The target was the bacterial UPF0102 protein A3D19_03615.

Target sequence: MNQKDVGRLGETIARRYVEHHGYKIIHTNWHCHWGELDIVGSKQKRLYFFEVKTRQTDVLDSVSHHKLKHLFRTIQFYLKKYHHSFENFQVDFIGVELKHDAPKIIHLENVLEERI

Starting minibinder sequence: MSEEEAEREKEEQEEKLEKIMDKILKLIDKLDESKDKKEQERLIKELLEAIEELQKEAAKKPKHGYKLEPSFKIRIELIIRYSRFLIRVVRAQ

The two are predicted to dock like this:
Amino acid sequence: MNQKDVGRLGETIARRYVEHHGYKIIHTNWHCHWGELDIVGSKQKRLYFFEVKTRQTDVLDSVSHHKLKHLFRTIQFYLKKYHHSFENFQVDFIGVELKHDAPKIIHLENVLEERI
Amino acid sequence: MSEEEAEREKEEQEEKLEKIMDKILKLIDKLDESKDKKEQERLIKELLEAIEELQKEAAKKPKHGYKLEPSFKIRIELIIRYSRFLIRVVRAQ
């Protein structure tokens, strides 16, 4: 399975996970010149931006701040383009680790929230 | 209190918020590209000042009872949270 197929499978698994956990999907693979939003969803009047990362081994590699900058710019463009009634948001990270027996999902919630 | 005055006040506040957010976006770009620690600390101070300016403008009570579009609330919160995250990353290097 090539890397393009691996990424596509991981996004499918993540989308199913998101739907199973009661989120309403608004967009998938939305893009602009800044980048791409993997899954945009909502739950209980909160807007969720899910970034999906797929690996055939460990899924807990460090999240690059460079990648978060591109994600941040893309989300800013999305919010400016679409009118919506949501007043709350969060950015989540969904790691999908593809193993020979079953996929492993790691859901990191609200990754921009400051925690002390 | 006229609807025309409320719309004008809303447009003025939204325009100011856009300008401050644009300034913050430029500071974020400069900070992300900077490799010099002295320059980074200068940029961090400017960024924190711009965040304070944004918060003060966003907190202003409207004279005419309008509310900002909900997208402004989310955009402001996002830019502040990302800015603070970036500052922590830069200082940890």

All structures and effects on binding were computed, and none was tested by experiment.

## Variant 1

Three binder substitutions came together: I to M at position 74, L to V at 78 and R to Y at 88. On the target, I74 had touched L79, H84 and the stretch from F86 to F89; L78 had touched F72, I75, Q76 and F89; and R88 had formed a salt bridge with E114. In predicted binding, the variant was far inferior to the starting design, which remained the incumbent.

M74 added target L47, but V78 lost F72 and Q76, and Y88 found no lasting partner. Those losses may have contributed, though no single substitution could be blamed.

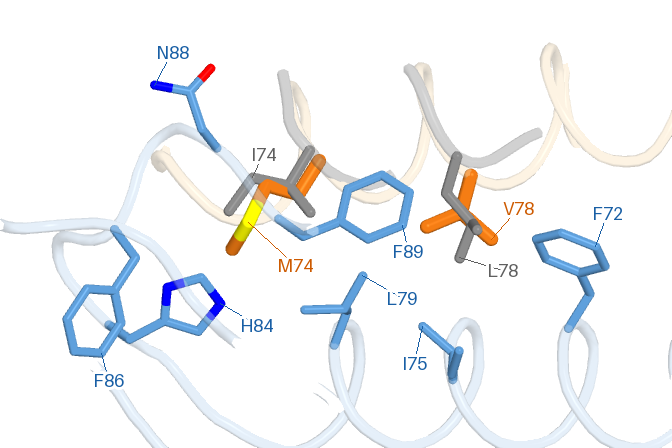
I to M at 74 and L to V at 78 near target F72, L79 and F89, with old side chains gray, new ones orange and target residues blue. Only one of the repeated predictions is pictured each time, with dashes for its possible hydrogen bonds; the text goes by what most predictions agree on, which may be fewer bonds.

## Variant 2

The substitutions were E to Q at position 18, D to S at 32 and V to L at 89. E18 had paired with target K80, D32 had formed a hydrogen bond to H65 and a salt bridge with K69, and V89 had rested against H65. With these applied, predicted binding was roughly maintained, and the incumbent stayed.

Q18 lost its partner, S32 only grazed its neighbors, and L89 kept target H65. Either the salt bridges mattered little or new contacts with target L112 compensated.

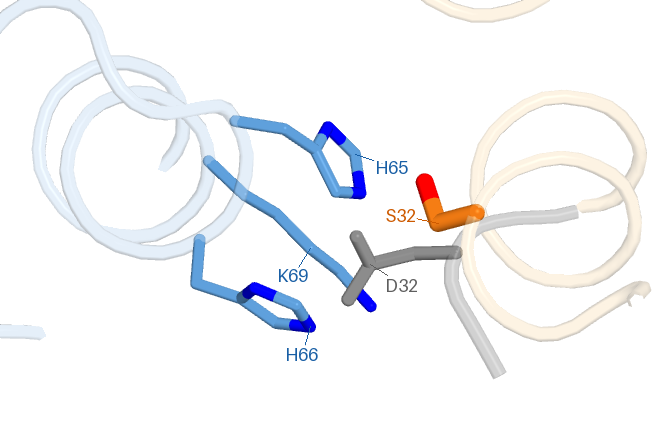
D to S at 32 beside target H65, H66 and K69.

## Variant 3

R to K at position 75 replaced a residue that lay against target L79 and K80 and made a backbone hydrogen bond with Q76. The computed effect on binding was negative, and R75 was kept.

K75 only brushed target L79, and the binder's first helix lost contacts with target K69, R73 and K80. Positive charge alone apparently could not replace arginine.

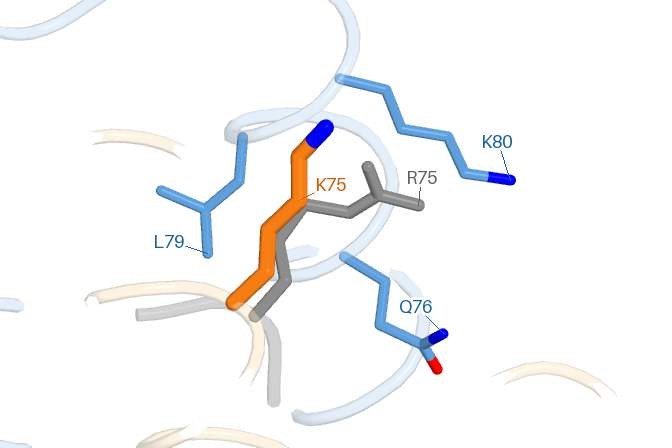
R to K at 75 beside target Q76, L79 and K80.

## Variant 4

This variant combined E to D at position 18, E to K at 77 and V to M at 89. The old residues had contacted target K80, F89 and H65, respectively. The changes left modeled binding on par with the incumbent and were not carried forward.

K77 gained hydrogen bonds to target N88 and the E87 backbone, while D18 lost the salt bridge and M89 scarcely reached H65. Gains and losses may have canceled.

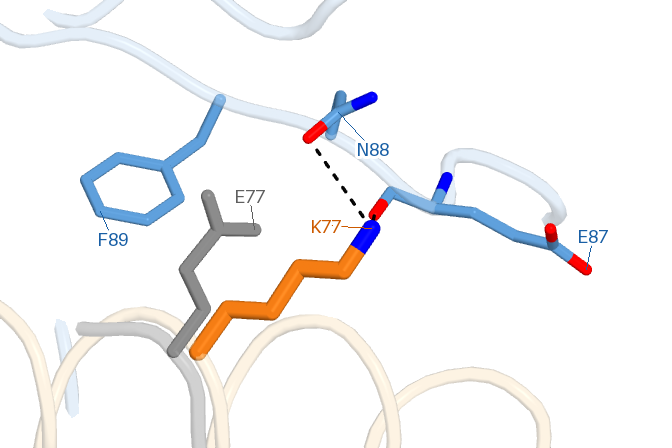
E to K at 77 beside target E87, N88 and F89.

## Variant 5

The substitutions were D to K at position 29, R to K at 88 and Q to K at 93. D29 had formed salt bridges with target K69 and R73, R88 had paired with E114, and Q93 had no stable contact. With these applied, predicted binding was reduced, and the variant was dropped.

K88 kept its salt bridge and K93 grazed target H65, but K29 lost both partners. Reversing a charge opposite basic residues was a plausible cause, though it was not isolated.

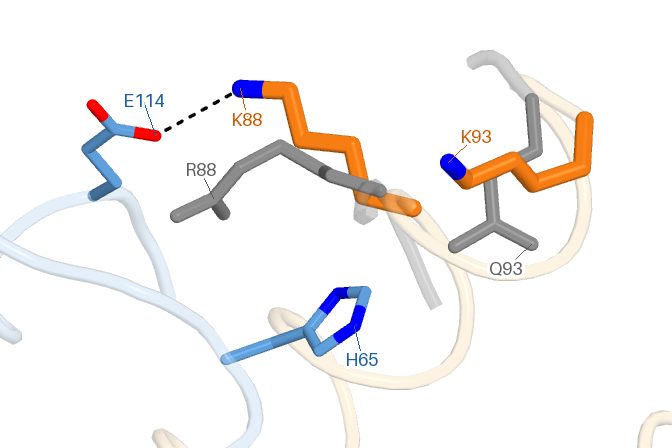
R to K at 88 and Q to K at 93 with target E114 and H65.

## Variant 6

L to V at position 78, this time alone, shortened the side chain touching target F72, I75, Q76 and F89. Its predicted effect was about neutral, and leucine stayed.

V78 lost target Q76 but kept F72, I75 and F89. Preserving these hydrophobic contacts was probably enough.

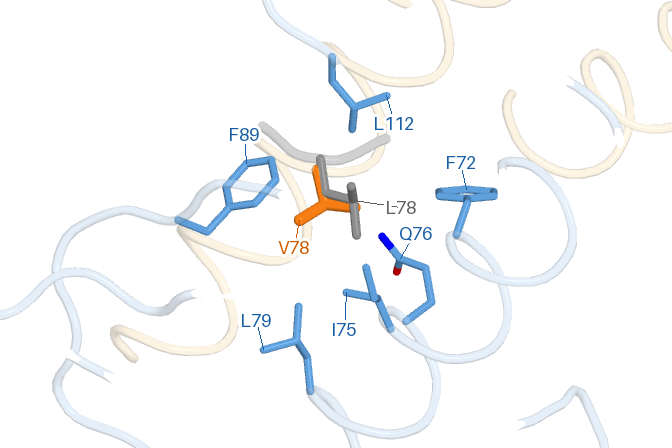
L to V at 78 among target F72, I75, Q76 and F89.

## Variant 7

R to M at position 75 removed a positive charge from beside target K80, where arginine had also contacted Q76 and L79. This made the binder inferior to the incumbent in modeled binding, and it was set aside.

M75 lay against all of those residues, so its own contacts did not explain the decline. As with lysine, the binder's first helix lost contacts, suggesting that arginine helped seat the binder as a whole.

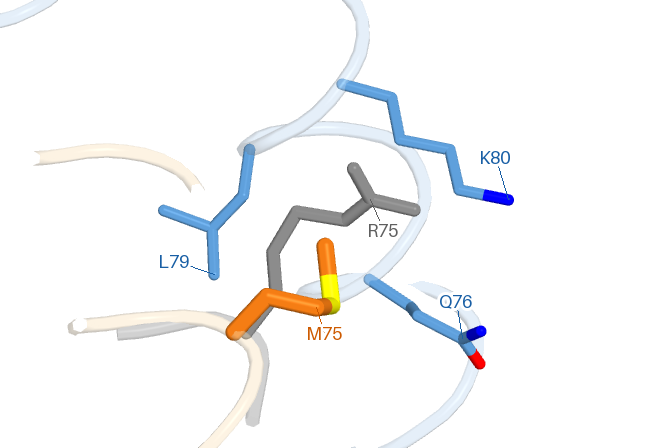
R to M at 75 beside target Q76, L79 and K80.

## Variant 8

D to R at position 32 reversed the charge of the residue bonded to target H65 and K69. With it applied, predicted binding was greatly reduced, and the incumbent stood.

The variant could not be placed reliably on the target, so its contacts were unknown. Because serine had been tolerated in variant 2, a bulky positive group facing target K69 seemed a likelier cause than the missing salt bridge.

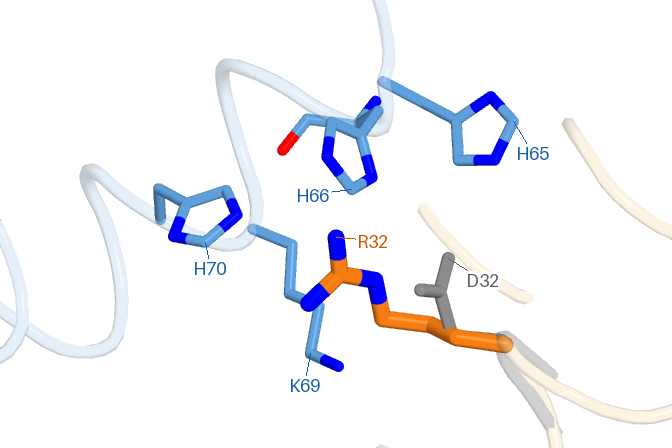
D to R at 32, overlaid on the incumbent's pose, near target H65, H66, K69 and H70.

## Variant 9

E to Q at position 18, now alone, neutralized the salt-bridge partner of target K80. The effect on computed binding was about neutral, and E18 was retained.

Q18 made no persistent contact, while binder F85 gained target L112. The ion pair probably contributed little, as is common where water competes for both charges.

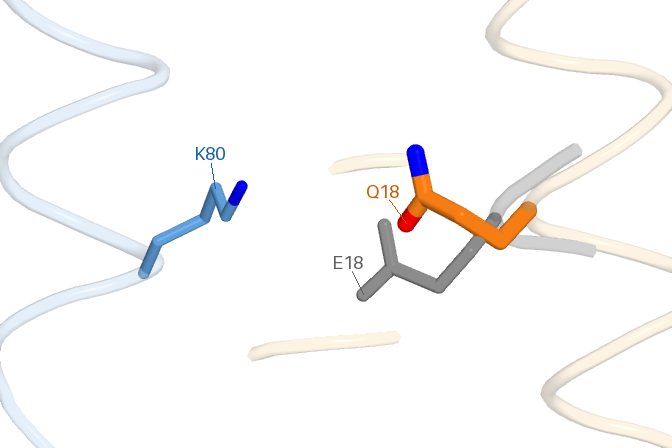
E to Q at 18 near target K80.

## Variant 10

I to V at position 74 trimmed the side chain lying against target L79, H84 and F86 through F89. Predicted binding was comparable to that of the incumbent, which stayed.

V74 lost target F86 and N88 but held L79, H84, E87 and F89, which apparently sufficed.

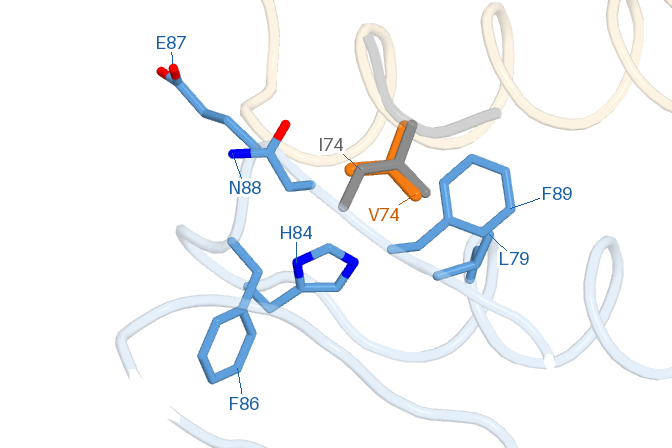
I to V at 74 among target L79, H84, F86 and F89.

## Variant 11

I to M at position 74 was made alone, at the same site bordered by target L79, H84 and F86 through F89. With it applied, predicted binding was enhanced, and this became the incumbent.

M74 kept those neighbors except E87. Elsewhere, binder F85 gained target L112 and binder E18 lost K80. The contacts did not clearly explain the gain; perhaps the flexible, unbranched chain fitted better. Variant 1's decline now pointed to R to Y at 88, or to the combination.

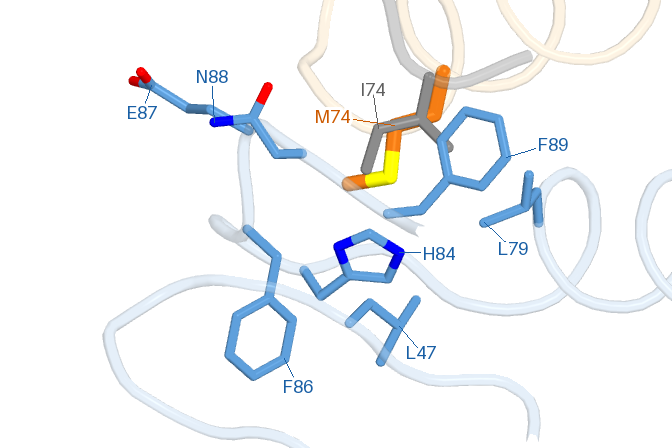
I to M at 74 among target L79, H84, F86, N88 and F89.

## Variant 12

L to N at position 25 put an amide where leucine had rested on target F72 and R73. The modeled effect on binding was positive, and N25 joined M74 in the incumbent.

N25 formed hydrogen bonds with target R73 and Q76, which probably suited this polar edge better than hydrocarbon did. Binder R75 lost its backbone hydrogen bond with Q76, so that bond appeared dispensable.

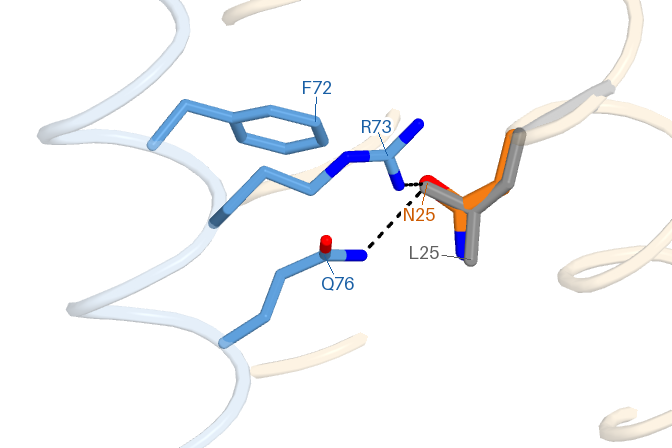
L to N at 25 beside target F72, R73 and Q76.

## Variant 13

The substitutions were I to V at position 28, R to K at 75 and L to A at 78. On the target, I28 had touched F72; R75 had touched L79 and K80; and L78 had touched F72, I75, Q76, L79 and F89. Together they made predicted binding far inferior to the incumbent's and were discarded.

A78 reached only target F89, V28 and K75 made glancing contacts, and binder I79 lost target F72. Uncovering the hydrophobic patch probably added to the cost already seen for lysine at 75.

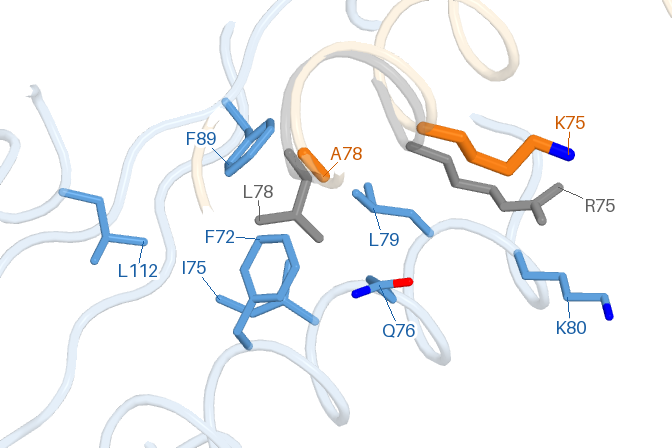
L to A at 78 and R to K at 75 near target F72, L79, K80 and F89.

## Variant 14

N to D at position 25 placed a negative charge on the residue hydrogen-bonded to target R73 and Q76. With it applied, computed binding was essentially maintained, and N25 stayed.

D25 kept both partners and formed a salt bridge with R73. A short polar side chain seemed to matter more than its charge.

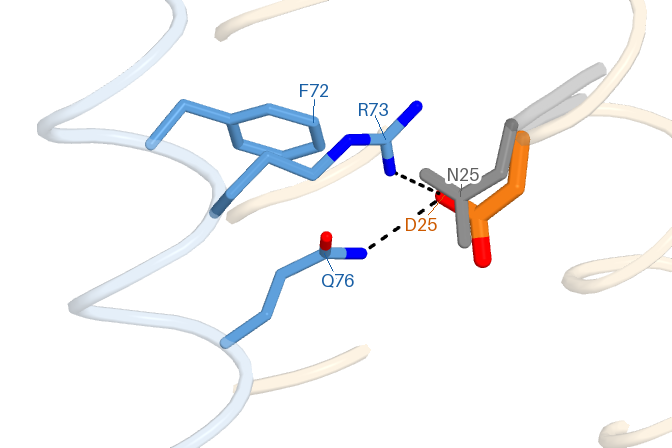
N to D at 25 beside target F72, R73 and Q76.

## Variant 15

Y to F at position 82 removed the hydroxyl from a ring lying against target L68, K69 and F72. The predicted effect was about neutral, and the incumbent was unchanged.

F82 kept the same neighbors, suggesting that the ring supplied the useful contact.

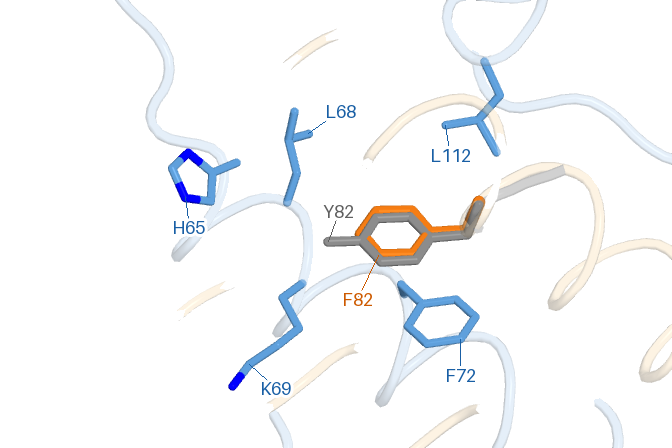
Y to F at 82 among target L68, K69 and F72.

## Variant 16

This variant combined Y to W at position 66, L to F at 78 and Y to F at 82. Binder Y66, in a loop, had no stable target contact. L78 had touched target F72, I75, Q76, L79 and F89, and Y82 had touched L68, K69 and F72. In modeled binding the variant was superior, and it became the incumbent.

W66 also lacked a lasting contact, F78 kept leucine's neighbors, and F82 exchanged target K69 for L71 and L112. Binder D32 gained target H66, while N25 lost its hydrogen bonds to R73 and D29 its salt bridge with K69. The two phenylalanines may have filled the hydrophobic surface more fully. The change at 82 had been neutral alone, and the other two were never isolated.

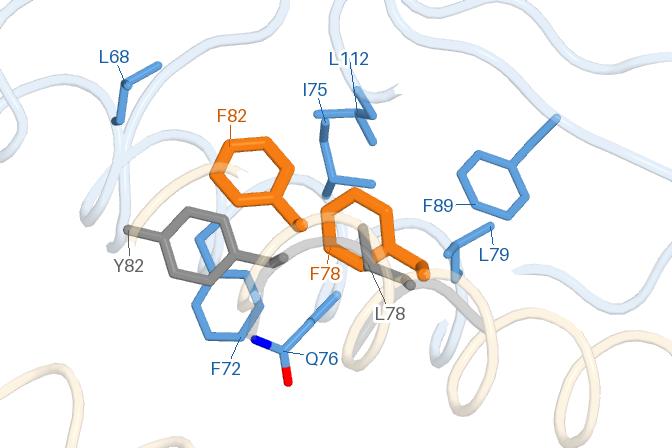
L to F at 78 and Y to F at 82 among target L68, F72, F89 and L112.

## Variant 17

The substitutions were N to M at position 25, M to A at 74 and F to Y at 85. On the target, N25 had contacted R73 and Q76; M74 had touched L79, H84, F86, N88 and F89; and F85 had touched L68, V111 and L112. With these applied, predicted binding was sharply reduced, and none was kept.

M25 lay against target F72 and Q76 without the hydrogen bond, A74 hardly reached its neighbors, and Y85 lost V111. The space left at 74 was a likely contributor, but the effects could not be separated.

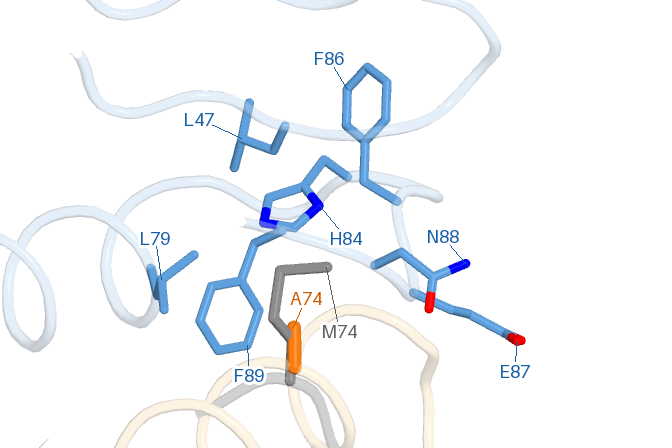
M to A at 74 among target L79, H84, F86 and F89.

## Final design

Variant 16 was best overall, with a confidently modeled interface and predicted binding far better than the start's. It carried L to N at position 25, Y to W at 66, I to M at 74, L to F at 78 and Y to F at 82.

Final sequence: MSEEEAEREKEEQEEKLEKIMDKINKLIDKLDESKDKKEQERLIKELLEAIEELQKEAAKKPKHGWKLEPSFKMRIEFIIRFSRFLIRVVRAQ

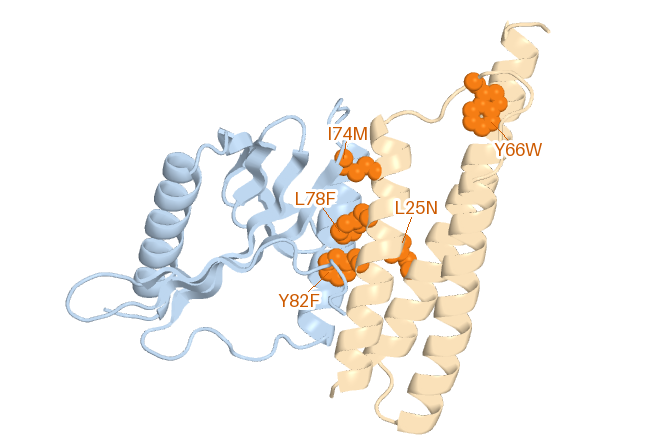
The final complex, with the target pale blue, the binder pale orange and side chains that differ from the start as orange spheres.

## What the predictions favored

The predictions favored a hydrophobic face on the binder's third helix, covering target L68, F72, I75, L79, F89 and L112. Methionine did best at binder position 74, and the best design had phenylalanine at 78, 82 and 85. Valine was tolerated singly at 74 or 78, whereas alanine at either appeared only in combinations that fared far worse. Arginine at 75 outperformed lysine and methionine. Arginine at 88 paired with target E114 and seemed worth keeping, though it was never changed alone.

On the binder's first helix, the models favored short polar or acidic side chains: asparagine or aspartate at 25 for target R73 and Q76, and aspartate at 29 and 32 for R73 and K69. Binder positions 18 and 89 were permissive. The changes to avoid appeared to be a bulky positive residue at 32, probably a positive charge at 29, and any substantial loss of packing against target F72, L79 and F89.